Interviewer: The target is a Roadblock/LAMTOR2 domain-containing protein from Simonsiella muelleri: MSRFPKAIDILSQIQELEGAIIFNFSTKEILGKITREIDLTAVVDILSTTVKHHQNLICELELLDMIEQTLITSNSYYHITYIVPQFDNVAVHAVVSRYTMLPYTIKMLEDAVYSMR

The starting antibody Fv, numbered sequentially along each chain, is: VH: QVQLVQSGAEVKKPGASVKVSCRASGYDIEYGPHSWVRQAPGQGLEWMGWIVSAVDMTDYSQKLQGRVTMTTDTSTNTVYMELRTLQSDDTAVYYCARLTPQTKDLDSEQNKDVWGQGTTVTVSS VL: DVVMTQSPLSLPVTLGQPASISCRSSQSLLDNTRTSKLNWFQQGPGQSPRRLIYKASRRLSGVPDRFSGSGSGTDFTLKISRVEAEDVGVYYCMQDLHSPYTFGGGTKVEIK

Designer: All structures and outcomes here are computed, not measured.

Interviewer: Does heavy-chain Y31->R with light-chain N32->L and R58->F enhance binding?

Designer: No, predicted binding falls sharply. In the parent sequence, Y31 rests against target I10 and M108 and hydrogen-bonds to D111, N32 touches target S76, and R58 pairs with target E37. The variant has no reliable pose, and no single change can be blamed.

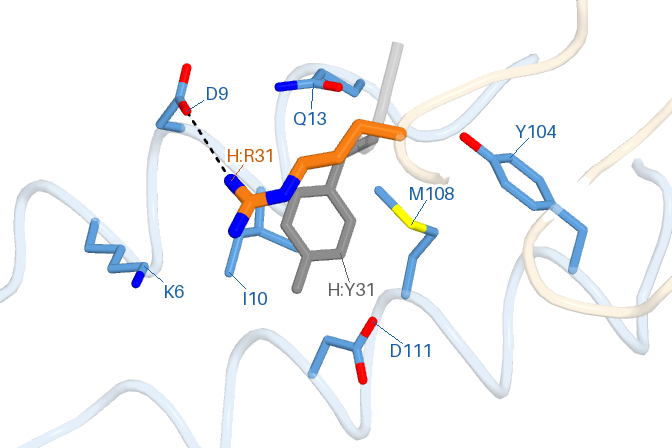
Heavy-chain Y31->R near target I10, M108 and D111, with the old side chain gray, the new orange and the target blue. These views use one predicted model apiece and draw its polar contacts as dashes; the text goes by what most predictions agree on, which may be fewer bonds.

Interviewer: Would light-chain Y101->F outcompete the parent sequence?

Designer: No, it is predicted to lose. Y101 only grazes target E16. Phenylalanine lacks just the hydroxyl, suggesting that group matters, though the uncertain pose cannot show how.

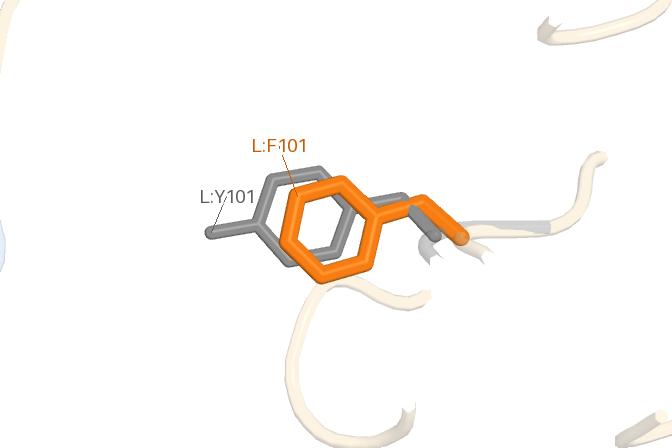
Light-chain Y101->F, with no target residue close enough to draw.

Interviewer: With light-chain D31->L and L97->D, would the complex be more or less stable?

Designer: Far less stable, by prediction, with no dependable pose. Removing D31's charge beside target E18 looks helpful, but L97->D puts a charge where leucine meets target Y99, which may cost more.

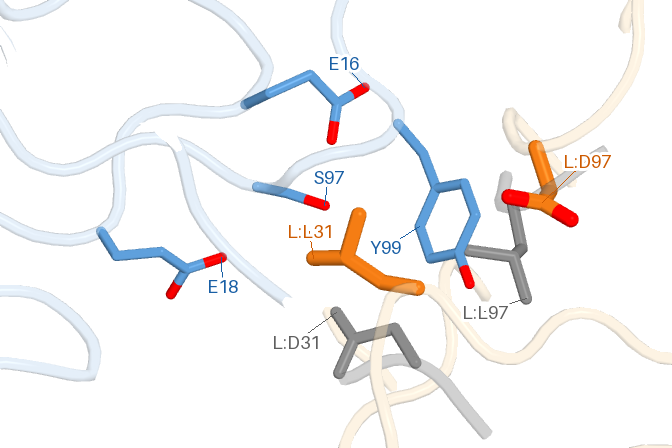
Light-chain D31->L and L97->D near target E18 and Y99.

Interviewer: Does heavy-chain T103->D enhance binding?

Designer: No, modelled binding drops greatly. T103 lies against target I34 and hydrogen-bonds to R36. Aspartate could in principle pair with that arginine, but no convincing pose emerges.

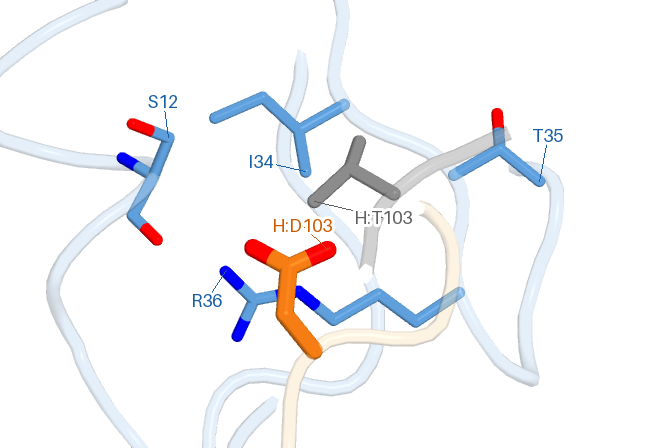
Heavy-chain T103->D, overlaid on the parent pose, near target I34 and R36.

Interviewer: Would heavy-chain Y31->W and L99->F with light-chain D31->I outcompete the parent sequence?

Designer: No, it is expected to lose. Tryptophan lacks the hydroxyl Y31 can offer target D111, while L99 only brushes target Q15. Removing the acid near target E18 does not rescue the combination, whose contacts remain uncertain.

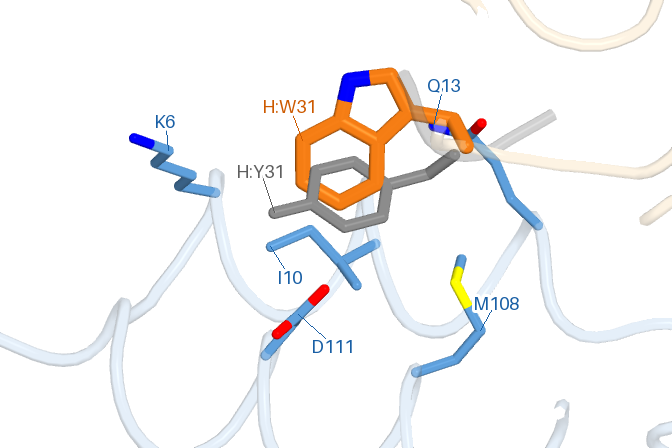
Heavy-chain Y31->W near target I10, M108 and D111.

Interviewer: Would heavy-chain G32->D and D105->S with light-chain K55->N make the complex more or less stable?

Designer: Much less stable in the prediction. The parent's D105 and K55 form salt bridges with target K33 and E37, and G32's backbone bonds to target Q13. The new pose is unresolved, but neutral replacements cannot keep those bridges.

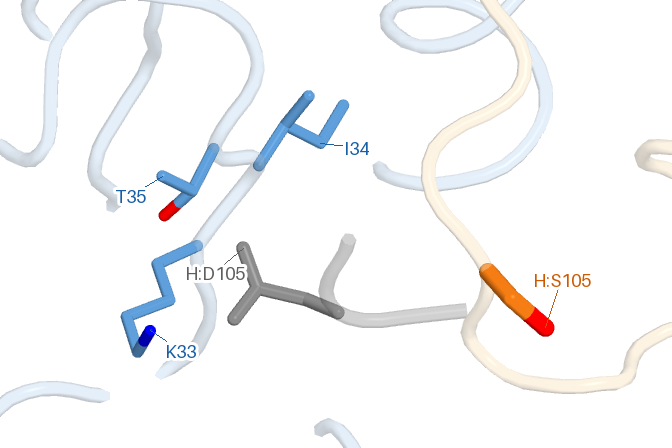
Heavy-chain D105->S, overlaid on the parent pose, near target K33, I34 and T35.

Interviewer: Does heavy-chain P101->S enhance binding?

Designer: No, it greatly reduces predicted binding. Proline sits against target Q15 and R36. Serine gives no trustworthy pose, perhaps because the ring both supplies contact and stiffens CDR-H3.

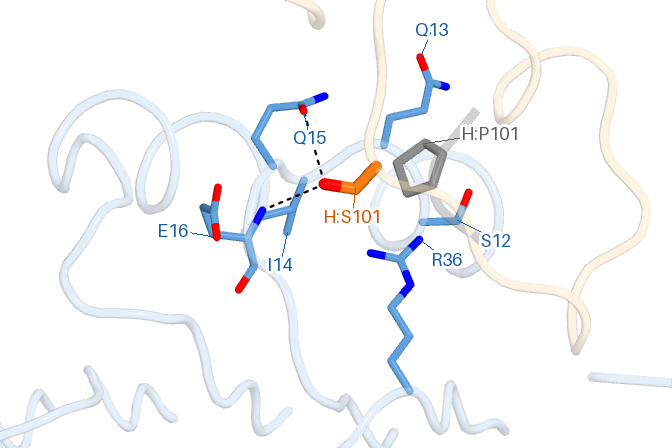
Heavy-chain P101->S near target Q15 and R36.

Interviewer: Would heavy-chain L99->V with light-chain L30->I and T33->D outcompete the parent sequence?

Designer: No, it is predicted to lose heavily. The leucines contribute little contact, but T33 touches target E18, E37 and Y77. Those glutamates may repel aspartate, although there is no settled pose to check.

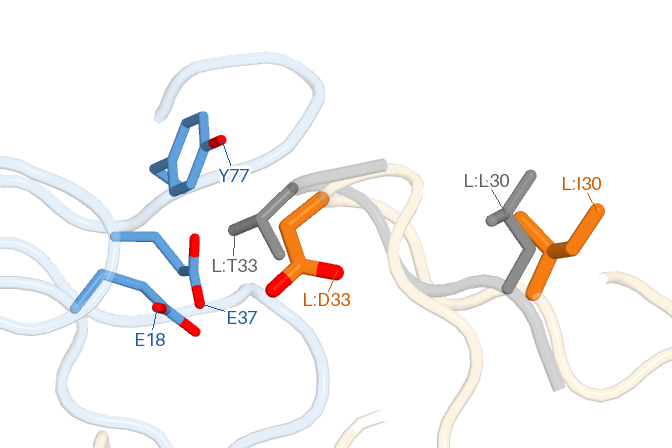
Light-chain T33->D and L30->I, overlaid on the parent pose, with target E18, E37 and Y77.

Interviewer: With heavy-chain T103->P, is the complex more or less stable?

Designer: Far less stable, as modelled, and the binder cannot be placed reliably. Both replacements here fare badly, suggesting that threonine's small, partly polar shape suits target I34 and R36. Proline may also distort the loop.

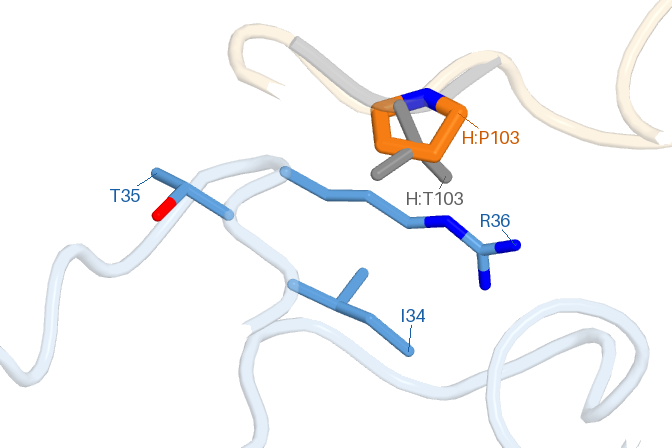
Heavy-chain T103->P near target I34, T35 and R36.

Interviewer: Do heavy-chain V52->F and M57->W with light-chain K55->Y enhance binding?

Designer: No, computed binding is much weaker, with no clear pose. V52 and M57 already meet target Y104, so large rings may crowd it. Tyrosine also cannot keep K55's salt bridge to target E37.

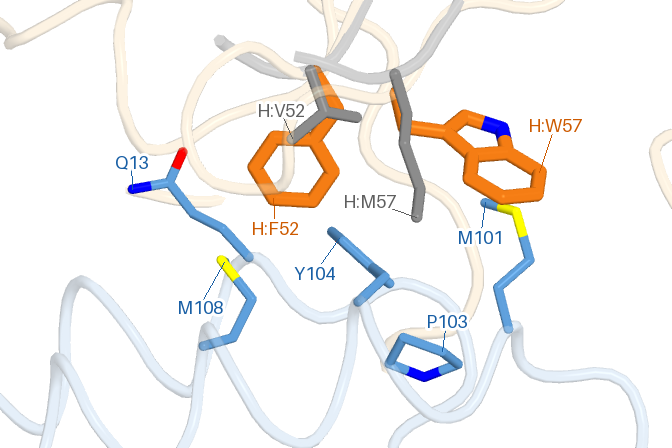
Heavy-chain M57->W and V52->F, overlaid on the parent pose, near target M101 and Y104.

Interviewer: Would heavy-chain P33->R with light-chain T35->P outcompete the parent sequence, still our starting design?

Designer: Yes, by a wide predicted margin, and both changes carry forward. P33 only skims target Q13 and Q15, whereas arginine hydrogen-bonds to target Q15 and Y104 and forms a salt bridge with E16. Light-chain position 35 touches target E37 either way, so arginine is the likelier contributor, though it is not isolated. Elsewhere, heavy-chain E30 gains a bridge to target K6, while heavy-chain G32 loses its bond to target Q13.

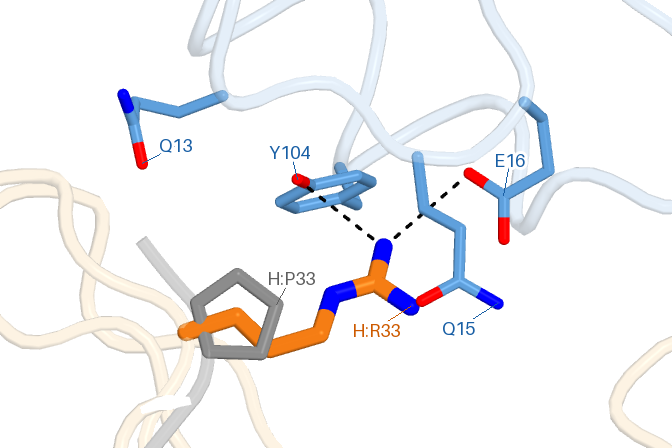
Heavy-chain P33->R near target Q13, Q15, E16 and Y104.

Interviewer: If light-chain D31->L, K37->R and S99->R go in, is the complex more or less stable?

Designer: More stable, by prediction, so this becomes the parent sequence. L31 gives up a hydrogen bond to target S97 but removes a like charge beside E18, and nestles against target E18, S76, Y77, S97 and Y99. R99 newly reaches target M101, while position 37 makes only glancing contact. The credit is shared, but this suggests L97->D was the liability in the earlier pairing with D31->L.

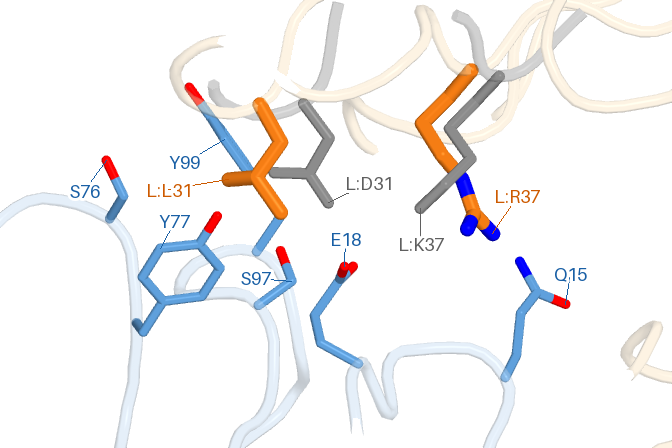
Light-chain D31->L and K37->R near target Q15, E18, Y77 and Y99.

Interviewer: Does heavy-chain Y31->M with light-chain R58->D and L97->E enhance binding?

Designer: No, predicted binding falls steeply, so the parent sequence stays. Methionine loses tyrosine's packing against target I10 and M108 and its bond to D111. D58 loses the bridge to target E37, while E97 still touches target Y99. The losses plausibly add up.

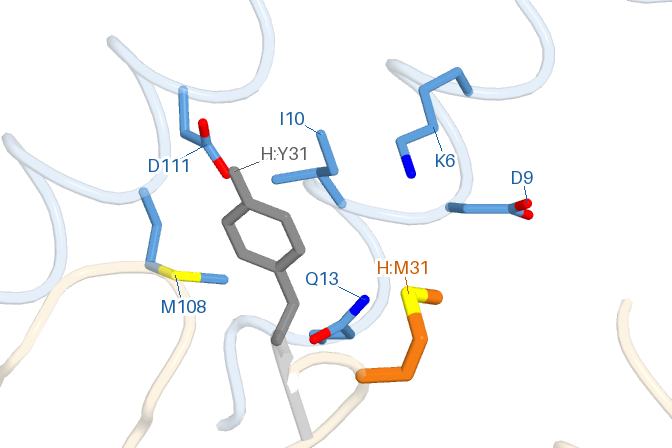
Heavy-chain Y31->M near target I10, Q13, M108 and D111.

Interviewer: Would heavy-chain G32->Y outcompete the parent sequence?

Designer: Yes, it is expected to, and the change is kept. Glycine's backbone bond to target Q13, regained in the current parent, gives way to tyrosine packing against that residue. Light-chain Y101 also gains a hydrogen bond to target E16. The added contact seems to outweigh the lost bond.

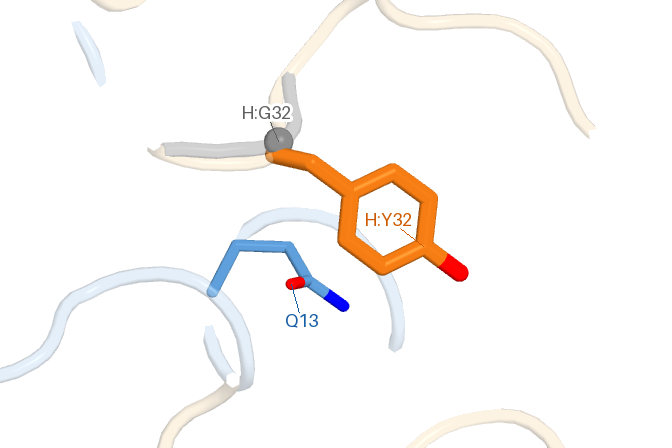
Heavy-chain G32->Y beside target Q13.

Interviewer: Which design is best overall?

Designer: That last one, predicted to bind far better than the start, with a confidently modelled interface. It carries heavy-chain G32->Y and P33->R, plus light-chain D31->L, T35->P, K37->R and S99->R: VH: QVQLVQSGAEVKKPGASVKVSCRASGYDIEYYRHSWVRQAPGQGLEWMGWIVSAVDMTDYSQKLQGRVTMTTDTSTNTVYMELRTLQSDDTAVYYCARLTPQTKDLDSEQNKDVWGQGTTVTVSS VL: DVVMTQSPLSLPVTLGQPASISCRSSQSLLLNTRPSRLNWFQQGPGQSPRRLIYKASRRLSGVPDRFSGSGSGTDFTLKISRVEAEDVGVYYCMQDLHRPYTFGGGTKVEIK

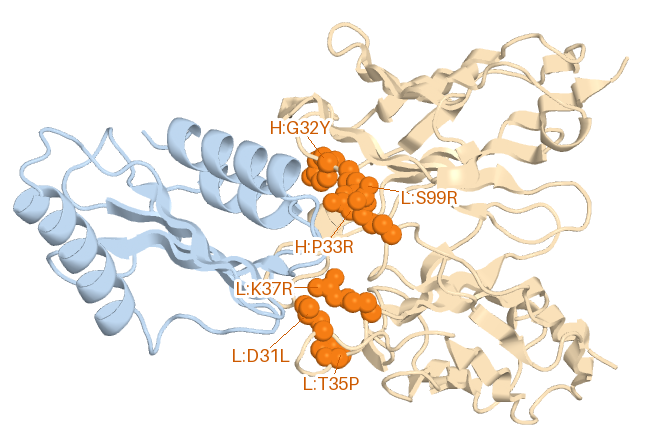
The final complex, with the target pale blue, the binder pale orange and changed side chains as orange spheres.

Interviewer: What does this target want from a binder?

Designer: The predictions favor positive charges facing its glutamates: heavy-chain R33 at target E16, light-chain K55 and R58 at target E37, and, in the final model, light-chain R37 at target E18. Against the target's helices, they favor tyrosines at heavy-chain 31 and 32 and moderately sized hydrophobic residues at 52 and 57. Light-chain leucines 31 and 97 suit target Y99.

Single changes argue for keeping heavy-chain P101 and T103 and light-chain Y101. More tentatively, combined changes argue against breaking the bridges to target E37, crowding target Y104, or placing acids at light-chain 31, 33 and 97.